The surface that the binder covered was made mostly of loops, with a few strand residues alongside, and it offered a mixture of aromatic rings, charged side chains and exposed backbone. It belonged to the RecA-dependent nuclease known as the recombination enhancement protein.

The target's sequence was: MRRPTHNEYGIQLDRNGYAPSIMPIDGFKCYKCQQWKPTERHEIFFGSGSKYNGRRDKSKQYGLWVPLCADCHRNAPDAVHNCAATRLWLEQDGQRHAMAYYHWTVADFRSRFYKNYLDITED

The starting design, a helical minibinder of 76 residues, was: QEPSDEELMRRVEEIEAAGKNDFEARAEAYQFIKRITDPARRAELLRALLRAVEAGPQTDGSDNAKQSFERELRAQ

Computed backbone of the complex, before any changes:
Amino acid sequence: MRRPTHNEYGIQLDRNGYAPSIMPIDGFKCYKCQQWKPTERHEIFFGSGSKYNGRRDKSKQYGLWVPLCADCHRNAPDAVHNCAATRLWLEQDGQRHAMAYYHWTVADFRSRFYKNYLDITED
Amino acid sequence: QEPSDEELMRRVEEIEAAGKNDFEARAEAYQFIKRITDPARRAELLRALLRAVEAGPQTDGSDNAKQSFERELRAQ
């Protein structure tokens, strides 16, 4: 199957499937620790298995990614990949921004990412 | 004393002439550019940095730098 070149809102995707991030980022800073450090791109909504089919790609396509330094991404005990509380914090932050930016309801978000991370209900 | 725009531009040009394209070089150049007060000079240098990033190896680091440069250009 061919890779899409644009998301459903007509925003161009880069060679790796990323839209520009909608998150309040600086590409020279880690989103978590705020230090000027080399960063990697972290897809906020990741996971595997049929329950989460394609949501990492959707996270890229909707610009739901942030730069993280290696320590905050993978290496530290409180890194997003090592700490459920850190991961949840970022998933909640990502859902809030996605809903505001795209004018999504909780239902719209859940249809794309298969879970609601916020303590709010659908209209 | 705050550096003049001319001094800030000279510092960026020195970084570019050194031929470095790593994180430290990009971050230093970006920090100098953000202090330039003349928007036309700032935009000229941001476009030069974008060309350098696009000409080099494509990594997460270069993609992140590109997004910062593009956002700064749009903010003007």

Every structure and every change in binding here was computed, not measured. Each design made replacements in the best binder so far, which we will call the reference.

Design 1 combined p.Ala27Asn and p.Asp63Glu. In the binder's second helix, Ala27 had rested against target Phe28 and Trp36. In its fourth, Asp63 had formed salt bridges with target Arg15 and Arg41, close to the like charge of target Asp14. The pair was predicted to weaken binding. No reliable pose emerged, leaving the cause open.

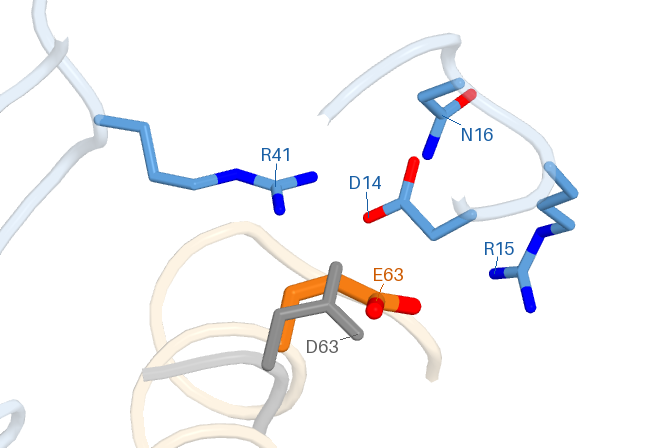
The replacement p.Asp63Glu, with the old side chain in gray, the new one in orange, and target residues including Asp14, Arg15 and Arg41 in blue. In every panel, a dashed line is a polar contact in that particular model; the text goes by what most predictions agree on, which may be fewer bonds.

Design 2 carried p.Asp60Leu and p.Ala65Arg. Binder Asp60 had held target Arg41 by a salt bridge and a hydrogen bond to its backbone, while Ala65 had touched target Phe28. Binding was predicted to diminish sharply. The binder could not be placed with confidence, perhaps because leucine could make neither polar contact, or because arginine needed too much room.

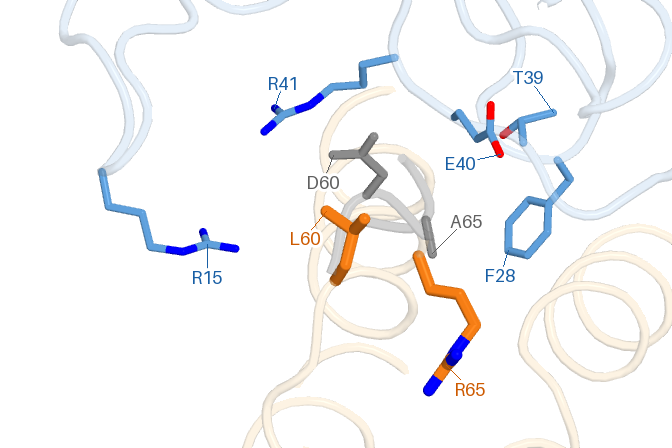
Here p.Asp60Leu and p.Ala65Arg are overlaid on the reference pose near target Phe28 and Arg41.

In design 3, p.Gln31Lys and p.Ala65Glu changed residues that had leaned on target Trp36 and Phe28, respectively. This was predicted to strengthen binding, and it became the reference. Both new side chains kept those partners. Elsewhere, binder Lys34 gained a salt bridge to target Asp26, and binder Gly61 a backbone hydrogen bond to target Thr39, although some packing on target Arg41 and Ser21 disappeared. The binder may have settled into a better seat, but neither replacement could be credited alone.

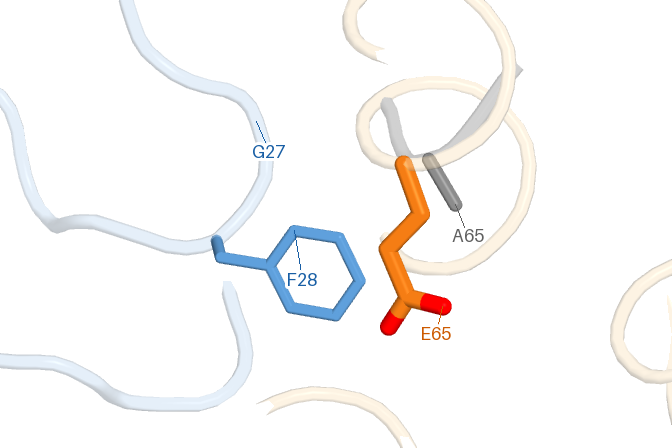
The replacement p.Ala65Glu beside target Gly27 and Phe28.

Design 4 introduced p.Arg26Val and p.Gln67Leu. Binder Arg26 had touched target Phe28, and Gln67 had lain against target Pro20 and Trp65 while hydrogen bonding to the backbone of target Ser21. The prediction was much weaker binding, with no dependable pose. Leucine has no amide, so losing that hydrogen bond was a plausible contributor.

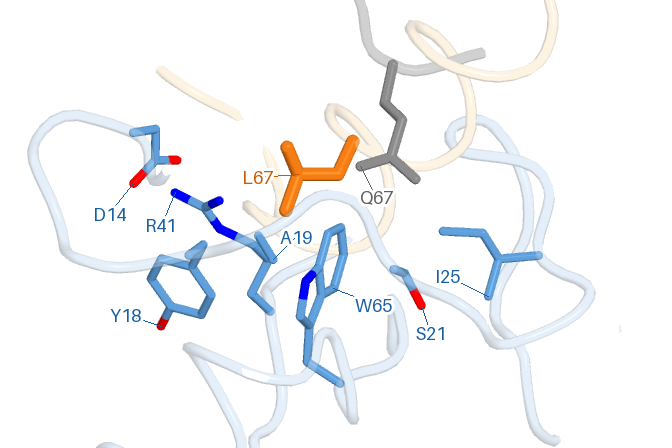
An overlay of p.Gln67Leu on the reference pose, with target Ser21 and Trp65.

Design 5 paired p.Phe23Ile with p.Lys31Arg. The ring of binder Phe23 had nestled among target Phe28, Trp36, Lys37 and Pro38, and binder Lys31 had met the same tryptophan. These replacements were predicted to diminish binding greatly. The placement was uncertain, though a shorter, branched isoleucine would probably cover less of that patch than a flat ring.

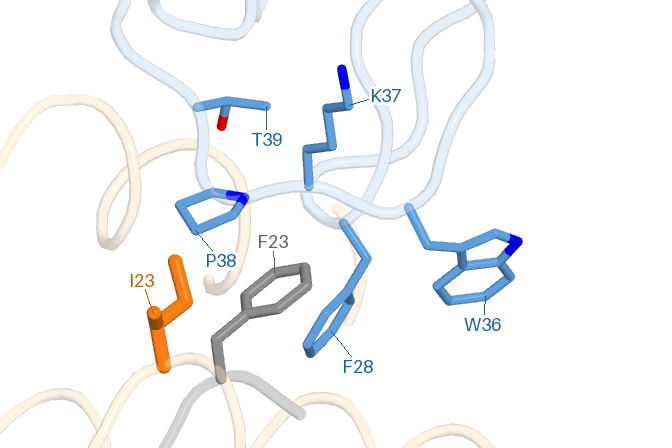
Target Phe28, Trp36 and Pro38 around p.Phe23Ile, laid onto the reference pose.

With p.Tyr30Gly and p.Phe69Ser, design 6 altered binder rings that had both contacted target Phe28, the tyrosine also reaching target Trp36. Predicted binding weakened severely, and no convincing complex formed. Much nonpolar surface had been removed, and glycine may also have loosened the helix.

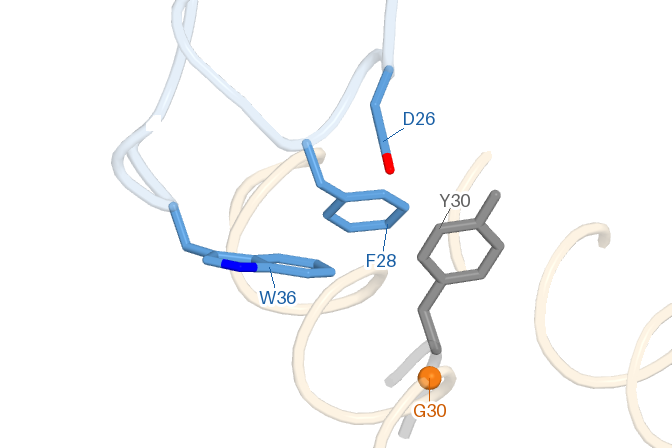
The site of p.Tyr30Gly, superimposed on the reference pose by target Phe28 and Trp36.

Design 7 contained p.Ala27Pro and p.Gly61Arg. Binder Ala27 had sat against target Phe28 and Trp36, and Gly61 had bonded, backbone to backbone, with target Thr39. The combination was predicted to weaken binding substantially and gave no trustworthy pose. Proline could have distorted the second helix, while arginine could have obstructed the close approach of the backbones.

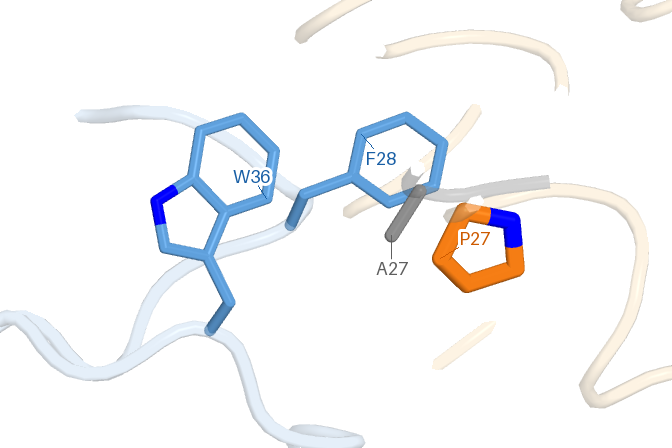
An overlay of p.Ala27Pro on the reference pose, facing target Phe28 and Trp36.

Design 8 made the replacements p.Thr59Asp and p.Phe69Leu. Thr59, in a binder loop, had lacked any lasting target contact, whereas Phe69 had touched target Phe28. Together they were predicted to boost binding, and both were carried forward. Leu69 still met that ring, suggesting that an aromatic was unnecessary here. Asp59 found no steady partner, and binder Arg26 and Ala27 lost touch with target Phe28, so the contacts did not explain the gain.

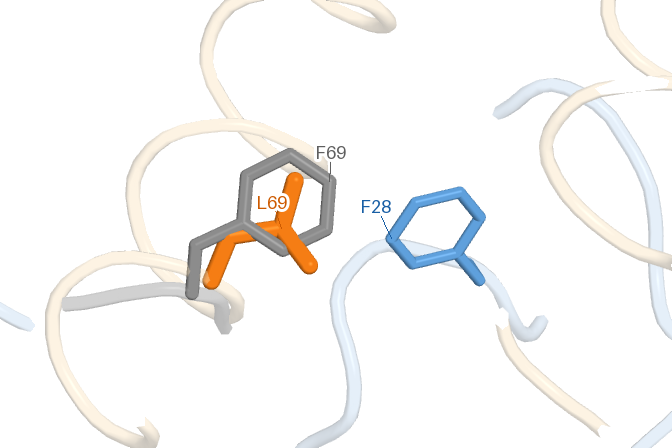
The replacement p.Phe69Leu next to target Phe28.

Design 9 joined p.Ala27Asn to p.Asn64Ala. Binder Ala27 had contacted target Trp36, and Asn64 had lain against target Gly27 and Trp65 with a hydrogen bond to target Thr39. Binding was predicted to diminish. Both new residues kept the packing, but that hydrogen bond went, as did binder Phe23's contact with target Phe28 and Lys34's bridge to target Asp26. Despite some new contacts on the fourth helix, the larger, polar Asn27 may have unsettled the second.

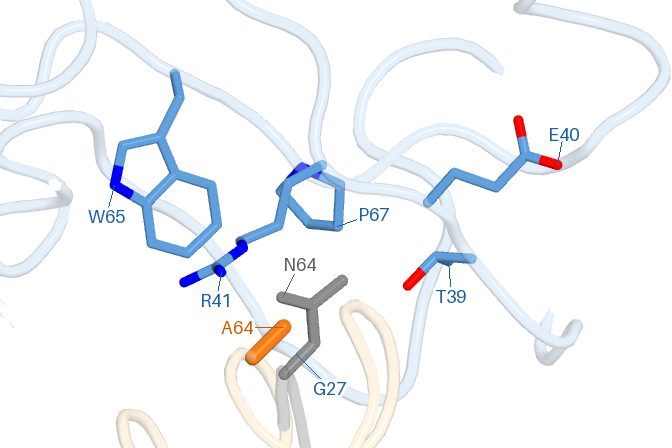
The replacement p.Asn64Ala among target Gly27, Thr39 and Trp65.

In design 10 came p.Asp60Glu and p.Ser68Ile. In this reference, binder Asp60 had touched target Glu40, and Ser68 had hydrogen bonded to the backbone of target Gly27. Predicted binding weakened markedly. Glu60 added a salt bridge to target Arg41, and Ile68 met target Ile25 and Phe28, but the serine's bond was gone. Added packing may have been a poor substitute for a small hydroxyl fitted against the loop.

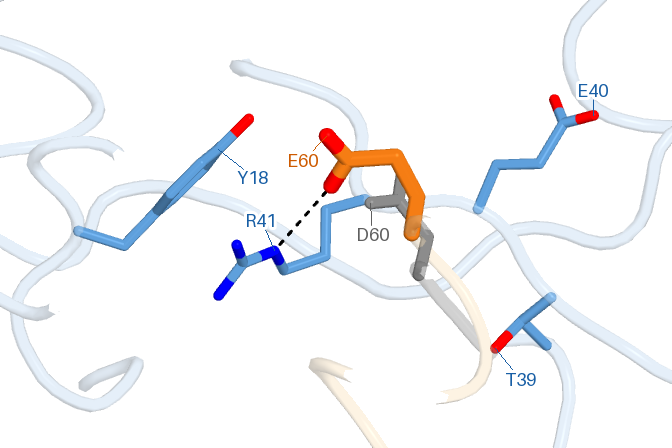
The replacement p.Asp60Glu near target Glu40 and Arg41.

Design 11 used p.Lys31Phe and p.Glu65Phe, where the old side chains had rested on target Trp36 and Phe28, respectively. It was predicted to diminish binding steeply, with no well-defined pose. Aromatic partners did not guarantee a fit, and rigid rings may have been harder to accommodate than flexible polar chains.

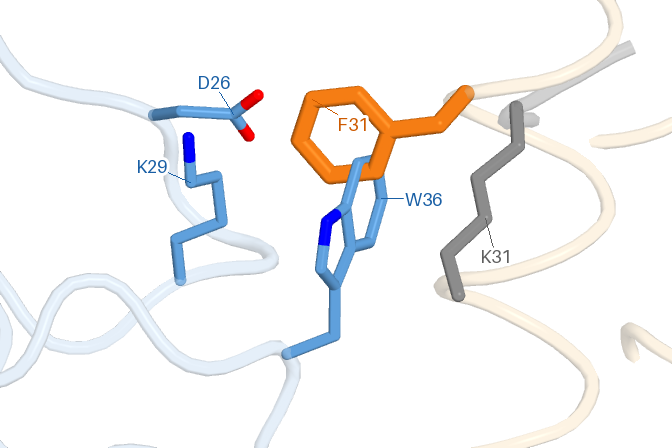
Target Asp26, Lys29 and Trp36 beside p.Lys31Phe, laid onto the reference pose.

Design 12 brought together p.Phe23Met and p.Ala27Phe. Binder Phe23 had spanned target Phe28 and Trp36 through Pro38, while Ala27, a helical turn away, had touched target Trp36. A large weakening of binding was predicted, and the pose was unresolved. Apparently a ring farther along the helix could not stand in for the original.

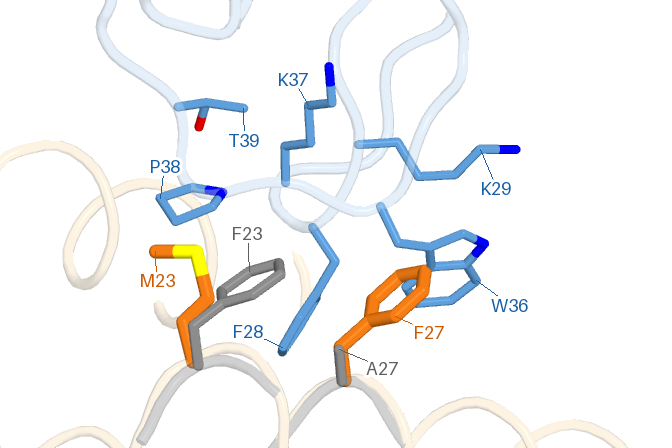
Both p.Phe23Met and p.Ala27Phe, superimposed on the reference pose near target Phe28 and Trp36.

Design 13 changed the same binder residues, with the same prior contacts, through p.Phe23Tyr and p.Ala27Ile. It was predicted to weaken binding. Tyr23 hydrogen bonded to the backbones of target Phe28 and Lys37 but stopped packing against the former, while Ile27 touched target Phe28 and Trp36. The new bonds may not have repaid the cost of taking a hydroxyl out of water, though the contacts gave no clear answer.

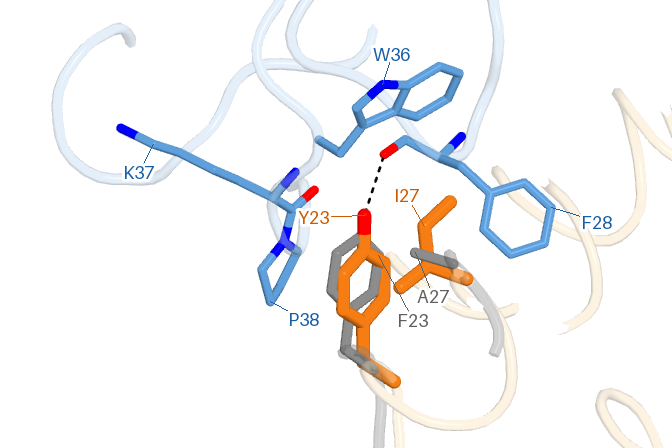
The replacements p.Phe23Tyr and p.Ala27Ile with target Phe28, Trp36, Lys37 and Pro38.

Design 14 combined p.Lys31Gln and p.Asn64Ala. Binder Lys31 had leaned on target Trp36, and Asn64 had touched target Gly27 and Trp65 while bonding to target Thr39. The pair was predicted to strengthen binding, making this the reference. Both positions kept their packing, and binder Asp63 and Gln67 regained packing against target Arg41 and Ser21, respectively. The asparagine's hydrogen bond thus seemed dispensable, which cast further suspicion on Asn27 in design 9.

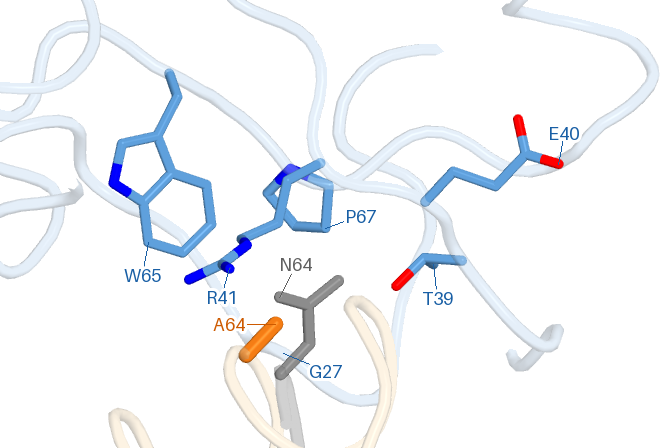
Target Gly27, Thr39 and Trp65 around p.Asn64Ala.

Design 15 carried p.Phe23Tyr and p.Ser68Arg. Binder Phe23 had occupied the patch around target Trp36, and Ser68 had bonded to the backbone of target Gly27. Binding was predicted to diminish greatly, and no reliable arrangement emerged. Arginine may have been too bulky beside the loop, although the tyrosine could have shared the blame.

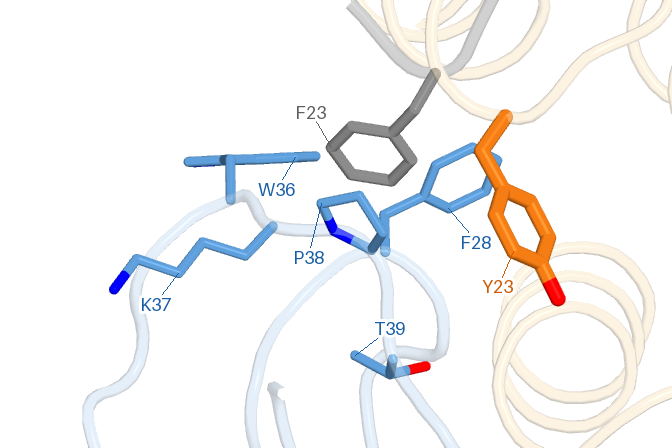
An overlay of p.Phe23Tyr on the reference pose, with target Phe28, Trp36 and Pro38.

In design 16, p.Phe23Asp and p.Gly61Tyr replaced the ring on that same patch and the glycine bonded to target Thr39. This was predicted to weaken binding drastically. Without a credible pose, one could only infer that a charge suited the largely nonpolar patch poorly, or that tyrosine held the backbones apart.

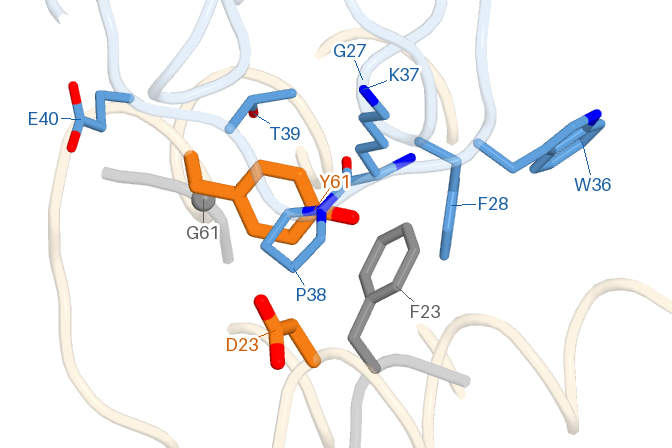
Here p.Phe23Asp and p.Gly61Tyr are laid onto the reference pose near target Trp36 and Thr39.

Design 17 introduced p.Asp60Glu and p.Ala64Asn. Binder Asp60 had touched target Glu40 and engaged both the charge and the backbone of target Arg41, while Ala64 had met target Gly27 and Trp65. Predicted binding was essentially unchanged, so the reference stayed. Asn64 hydrogen bonded to target Thr39 and Arg41, possibly offsetting the salt bridges lost between binder position 60 and target Arg41 and between binder Asp63 and target Arg15.

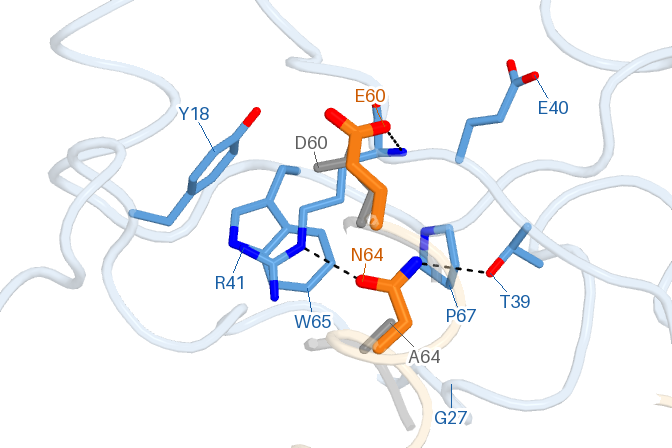
The replacements p.Asp60Glu and p.Ala64Asn beside target Thr39, Arg41 and Trp65.

Design 18 paired p.Asp63Glu with p.Ala64Asn. Binder Asp63 had bridged target Arg15 and Arg41, and Ala64 had rested on target Gly27 and Trp65. The replacements were predicted to diminish binding. Asn64 bonded to target Thr39, but Glu63 held no lasting contact, and binder Gln67 and Arg71 lost their bonds to the backbone of target Ser21. The longer acid probably put its charge in a less useful place.

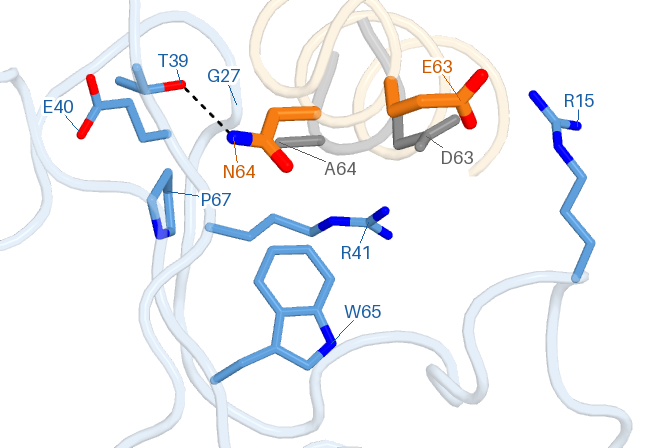
The replacements p.Asp63Glu and p.Ala64Asn with target Arg15, Thr39 and Arg41.

The best overall was design 14, which had a confidently modelled interface and was predicted to bind far more strongly than the start. It retained p.Thr59Asp, p.Asn64Ala, p.Ala65Glu and p.Phe69Leu, with position 31 back at glutamine.

Its sequence was: QEPSDEELMRRVEEIEAAGKNDFEARAEAYQFIKRITDPARRAELLRALLRAVEAGPQDDGSDAEKQSLERELRAQ

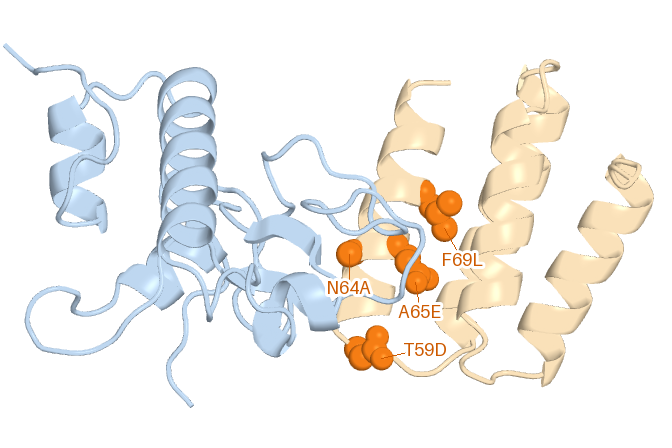
The whole final complex, with the target in pale blue, the binder in pale orange and side chains differing from the start as orange spheres.

So what did this target want? Because replacements always came in pairs, the lessons for single positions remained inferences. Over target Phe28 and Trp36, the predictions favored phenylalanine at binder position 23, tyrosine at 30, a small alanine at 27, flexible polar chains at 31 and 65, and a nonpolar residue such as leucine at 69. Along the target's exposed backbone, they favored binder Gly61 by target Thr39, Ser68 by target Gly27, and Gln67 and Arg71 by target Ser21, with alanine sufficient at 64. For charge, they favored short acids at binder positions 60 and 63 facing the target's arginines, although glutamate at 60 was tolerated in one pairing, and the best design kept Lys34 opposite target Asp26.

The predictions disfavored designs that replaced binder Phe23, enlarged positions 27, 61 or 68, lengthened Asp63, stripped the bulk from 30 and 69, put rings at 31 and 65, or traded side chains that bonded to the target's backbone for nonpolar ones.